# Minibinder variants against a phage tail assembly protein

The target is a phage tail assembly protein from Pseudomonadota.

Target sequence: MTLAKRIAAKRADQQRGFSDVEEWGEADNPLRLYFTQVSARDIEKVQRKYPNFLAEPSMSAMVEMIIVKSEDEDGEKAFTLEDKSILLGEPVNVIAKVFGSIFDTDSPEDHLKN

Starting binder sequence: SEAIAEMRREAIEFFSEALEKAKDPEIRKQIEEIGDLALEALERARKKEEELIKAGDKEALEDLYFYLSIVGKMLASIVRLLLRTDEAIAAAAQ

All structures and effects on binding described here are a model's predictions, presumably reasonable but not measured.

## R84K

R84, on binder helix 3, only grazes target Q37. Replacing it with lysine is predicted to be deleterious relative to the parent sequence (the best design so far, here the starting one). The variant has no reliable placement on the target and is dropped. Since the charge is preserved and the old contact is marginal, the contacts do not explain the loss.

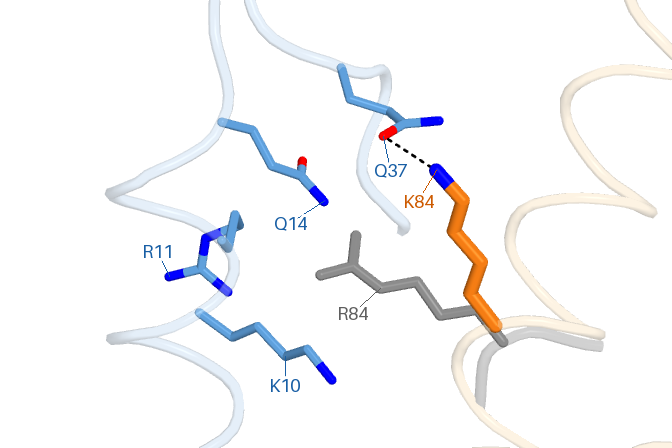
R84K, with the old side chain in gray, the new one in orange and target K10, R11, Q14 and Q37 in blue. Only one of the repeated predictions is pictured each time, with dashes for its possible hydrogen bonds; the text counts only contacts that most of the models share.

## L37F/L81R

Binder L37, on helix 2, has no consistent partner, while L81, on helix 3, rests against target S39. Together the replacements are expected to hurt, and neither is kept. The binding mode becomes uncertain. Extra bulk at 37 or a charge at 81 could be responsible, but their effects cannot be separated.

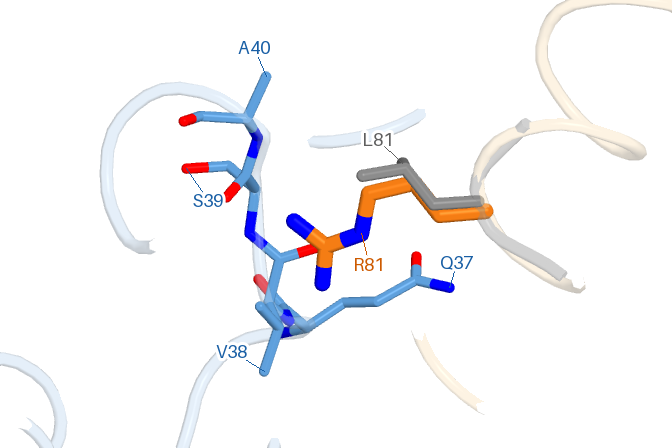
L81R, overlaid on the parent's pose, with target Q37, V38, S39 and A40.

## D63N

This replacement removes a negative charge from binder helix 3, where D63 makes no lasting contact with the target. The result is a predicted loss, so aspartate stays. The model cannot settle on a complex, and no existing contact explains why.

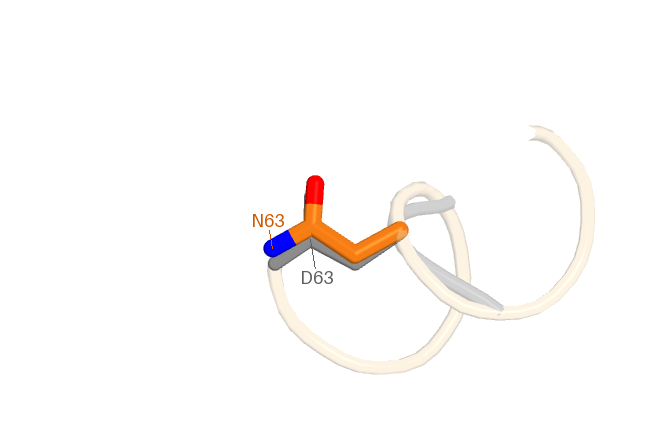
D63N, overlaid on the parent's pose, with no target residue near enough to draw.

## E13A

E13 lies on binder helix 1 and does not engage the target. Trimming it to alanine is predicted to be harmful, and the parent sequence stands. The variant docks unconvincingly, perhaps through an indirect effect on the binder's own helices.

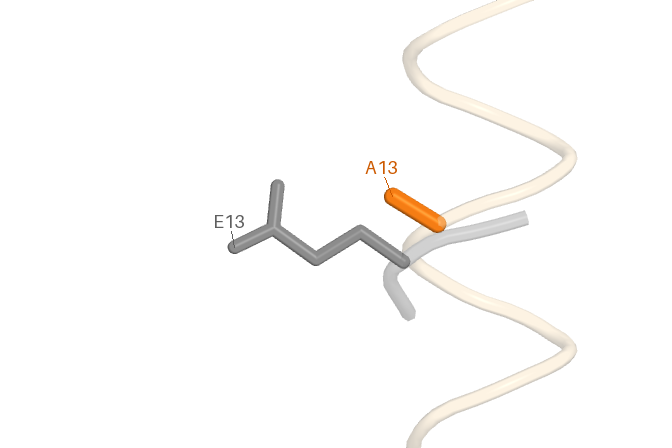
E13A, with no target residue within drawing distance.

## F66A/L81M

Both positions are on binder helix 3, where F66 lies against target A96 and L81 against target S39. The pair is predicted to be beneficial and becomes the parent sequence.

Binder A66 has no stable contact, but M81 reaches target A40 as well as S39. Binder I70 now covers target A96, and binder R44 hydrogen-bonds to the backbone of target A55. Removing the ring may let the helix settle, or flexible methionine may fit better; neither replacement is tested alone.

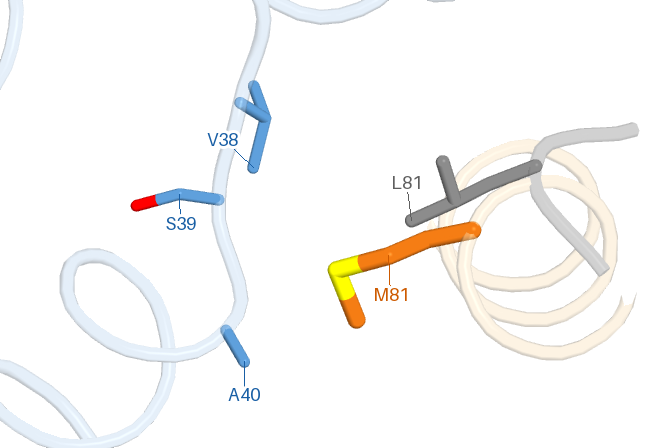
L81M beside target V38, S39 and A40.

## L37Y

In the new parent sequence, L37 on binder helix 2 brushes target L54 and A55. Tyrosine here gives a large predicted loss and is discarded. No well-defined complex emerges. An aromatic ring may be too bulky for this spot, which would also fit the earlier variant containing L37F.

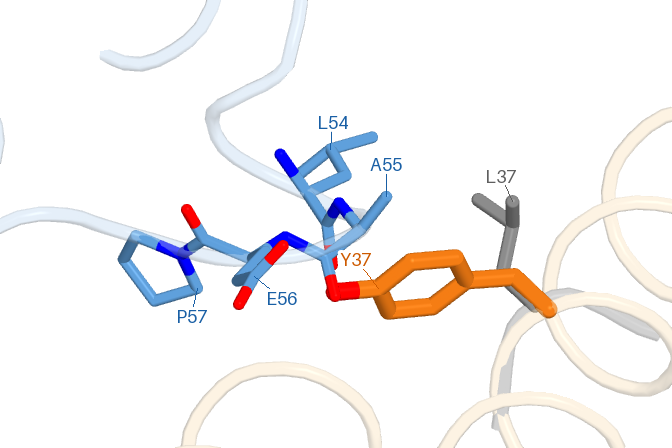
L37Y, overlaid on the parent's pose, with target L54, A55, E56 and P57.

## R44N

R44 reaches from binder helix 2 to hydrogen-bond with the backbone of target A55. Asparagine is expected to hurt badly, so arginine is retained. The binder's position is no longer clear. Asparagine is probably too short to reach that backbone, but the lost charge or its poorer fit in a helix may matter more than the bond.

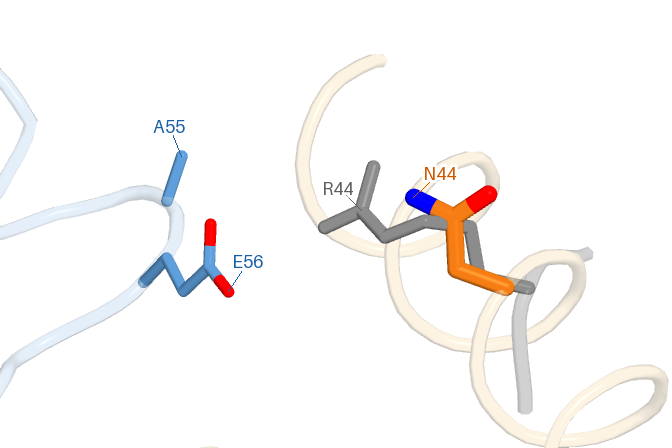
R44N near target A55 and E56.

## Y67E

Y67, on binder helix 3, sits against target P57 and M62 and hydrogen-bonds to the P57 backbone. Glutamate is predicted to be strongly deleterious and is not adopted. The variant lacks a credible docked structure. A likely reason is that a carboxylate cannot replace an aromatic ring against proline and methionine, nor donate a hydrogen bond to a backbone carbonyl.

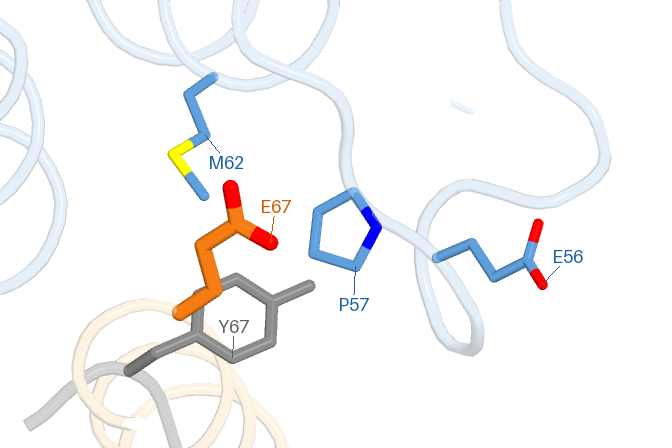
Y67E with target E56, P57 and M62.

## L37S

Binder L37, lightly touching target L54 and A55, now becomes a small polar residue. The replacement is predicted to be neutral, and the parent sequence keeps leucine. Binder S37 still skims target A55, while binder R44 loses its bond to that residue's backbone. Position 37 seems to tolerate shrinking better than added bulk, and the R44 bond appears dispensable.

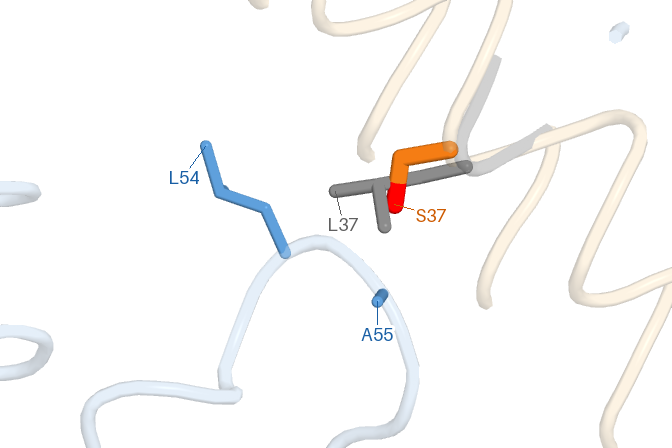
L37S next to target L54 and A55.

## K73N

K73, on binder helix 3, forms a salt bridge with target D104. A large predicted loss follows its replacement by asparagine, and lysine stays. The model cannot place the variant with any certainty. Short, uncharged asparagine cannot form the salt bridge, which suggests that this charge pair helps anchor the helix.

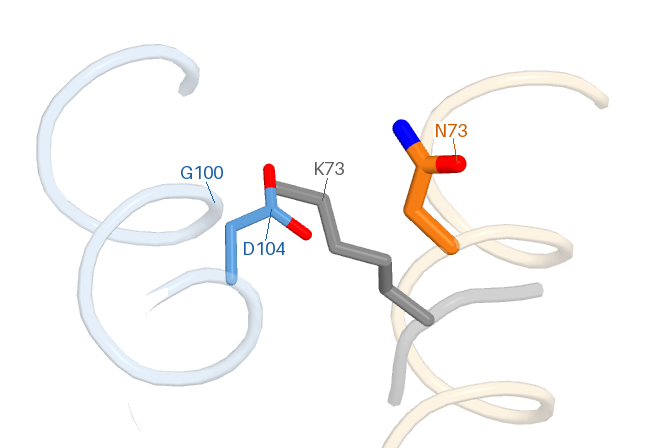
K73N with target G100 and D104.

## S77N/M81I

On binder helix 3, S77 lies against target F103, and M81 against target S39 and A40. The double replacement is predicted to be very harmful and is dropped. It yields no dependable binding mode. Asparagine may crowd the target's phenylalanine, or beta-branched isoleucine may fit poorly where methionine does; either could account for the result.

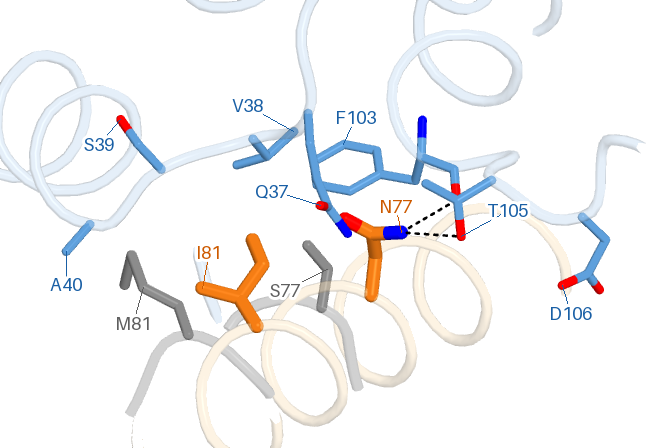
S77N/M81I with target Q37, V38, S39, A40, F103, T105 and D106.

## L75R

L75, on binder helix 3, makes a nonpolar contact with target L54. Arginine brings a large predicted gain and is carried into the parent sequence.

Binder R75 hydrogen-bonds to the backbone of target L54 and A55, while binder R44 gives up its bond to target A55. These target residues end a short helix, where exposed carbonyls suit a hydrogen-bond donor. The gain could come from the new bonds, or simply from exchanging leucine for a long polar side chain.

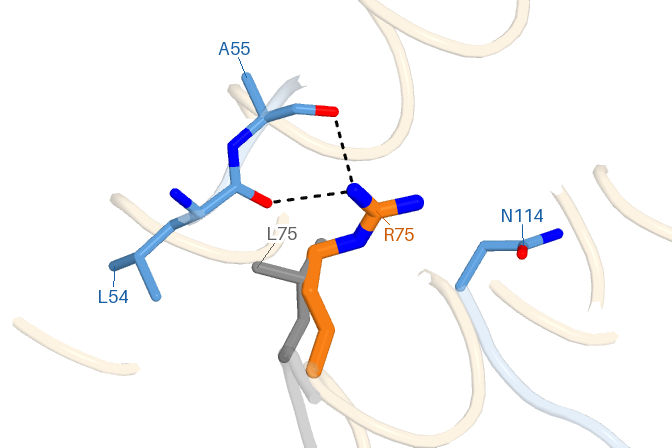
L75R with target L54, A55 and N114.

## I70G

I70, on binder helix 3, contacts target A96 and F99, and glycine removes its side chain entirely. This is predicted to be helpful, and the variant becomes the parent sequence.

The binder shifts, leaving G70 in faint contact with target A96, F99 and G100. Binder D63 now meets target V92 and hydrogen-bonds to the backbone of target N93. Binder A66 also reaches target N93, while binder M81 leaves target A40. Losing the side chain plausibly lets the early part of helix 3 lie closer to the target helix, outweighing glycine's usual cost to helix stability.

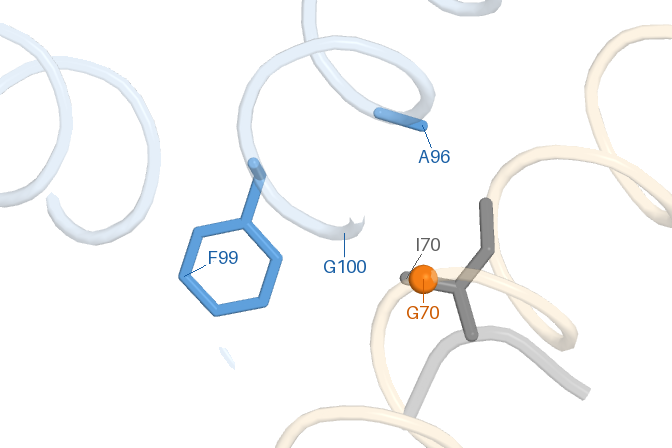
I70G facing target A96, F99 and G100.

## I34S/M81L

I34, on binder helix 2, just reaches target L54, and binder M81 now rests on target I43. The combination is predicted to be harmless but offers no gain, so it is not kept. Binder S34 has no regular partner, L81 only grazes target V38, S39 and A40, and binder D63 loses its bond to target N93. Unless the replacements offset each other, both positions seem to allow some latitude.

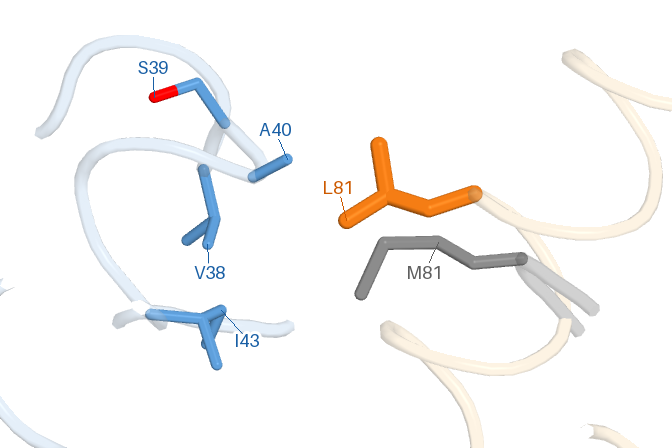
M81L with target V38, S39, A40 and I43.

## D63E/G70K

Binder D63 contacts target V92 and the N93 backbone, while binder G70 lightly touches target A96, F99 and G100. Enlarging both residues is expected to hurt, and the parent sequence is unchanged.

Binder K70 presses against target A96 and G100, and M81 regains target A40. However, binder E63 makes no lasting contact and A66 loses target N93. Lysine may prop the helices apart again, although a contribution from D63E cannot be excluded.

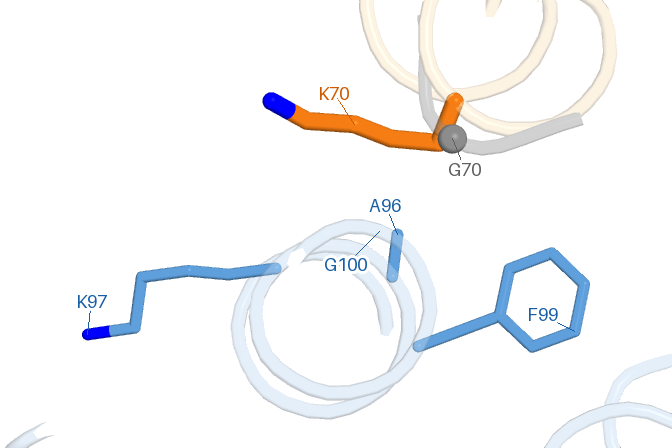
G70K with target A96, K97, F99 and G100.

## A66S

A66, on binder helix 3, sits against target N93. Adding a hydroxyl is predicted to be neutral, so alanine remains. Serine keeps the contact, binder M81 recovers target A40, and binder D63 loses its bond to the target N93 backbone. Either small side chain apparently fits here.

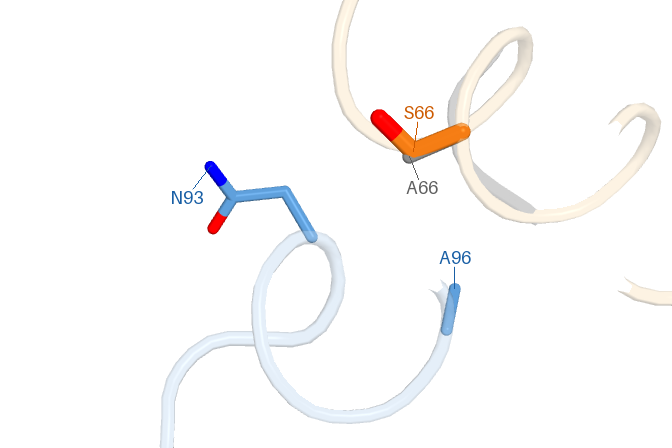
A66S beside target N93 and A96.

## A60G

A60, early in binder helix 3, has no persistent contact with the target. Glycine is expected neither to help nor to hurt and is not carried forward. It makes no contact either, and although binder D63 gains a hydrogen bond to target N93, that seems to add little overall.

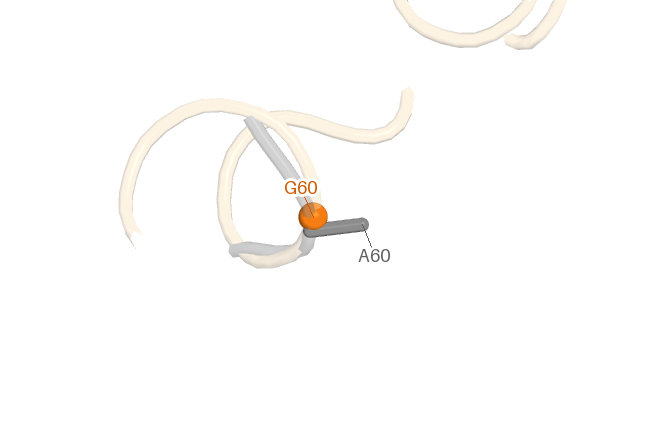
A60G, with no target residue close enough to show.

## R75E

This replacement reverses the charge of binder R75, which hydrogen-bonds to the backbone of target L54 and A55. It is predicted to be neutral, and the parent sequence keeps arginine.

Binder E75 has no stable target contact, D63 loses its bond to target N93, and binder M74 no longer meets target P57. Arginine's hydrogen bonds therefore seem insufficient to explain the large predicted gain from L75R. Exchanging leucine for a long polar residue fits both results, though the contacts do not show why.

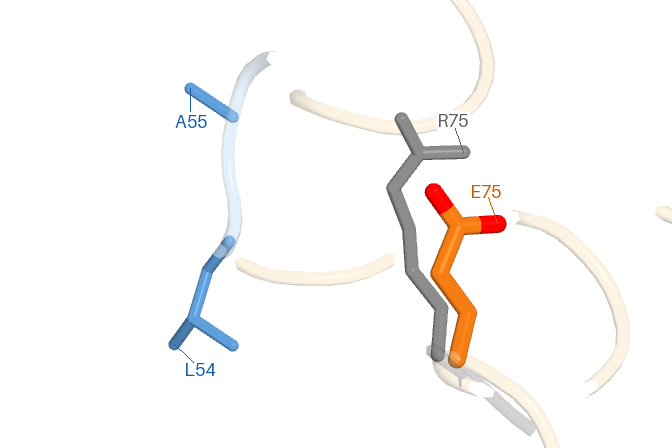
R75E near target L54 and A55.

## Final design: F66A/I70G/L75R/L81M

The best design overall carries these four replacements. It shows a large predicted gain over the start, and its interface is modelled with confidence.

Final sequence: SEAIAEMRREAIEFFSEALEKAKDPEIRKQIEEIGDLALEALERARKKEEELIKAGDKEALEDLYAYLSGVGKMRASIVRMLLRTDEAIAAAAQ

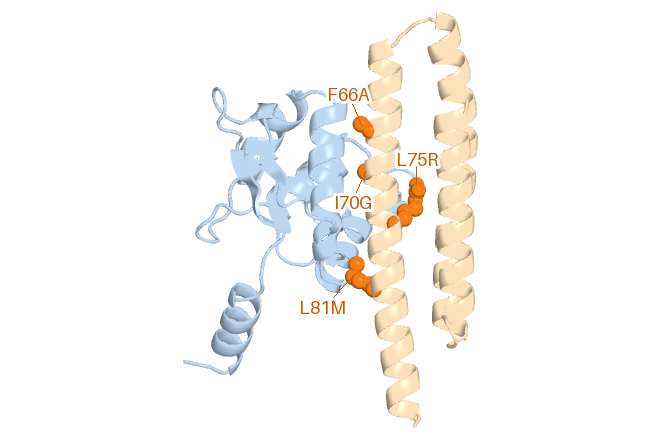
The final complex, with the target in pale blue, the binder in pale orange and the side chains that differ from the start as orange spheres.

## What this target wants from a binder

The predictions favor an interface carried by binder helix 3, with a nonpolar center. Aromatic binder Y67 covers target P57, M59 and M62 and bonds to the P57 backbone. Binder M74 spans target F53, L54, P57, F99 and F103, flanked by binder V71 on target P57 and binder I78 on target I43; these three binder positions are untested. Positive side chains suit the target's acidic residues, with binder K73 pairing with target D104 and the untested binder R80 with target D106.

Small residues are favored at binder positions 66 and 70, opposite the target helix from V92 to G100, along with aspartate at 63. Binder position 75 does better in the predictions with a long polar residue of either charge than with leucine. Methionine or leucine appears acceptable at 81, and leucine or serine at 37.

The predictions argue against tyrosine at binder position 37, glutamate at 67 and asparagine at 44, 63 or 73. L37F, L81R, S77N, M81I, D63E and G70K are suspect, but each appears only in a pair. Binder E13 and R84 also call for caution, since their replacements are predicted to hurt despite little or no contact with the target.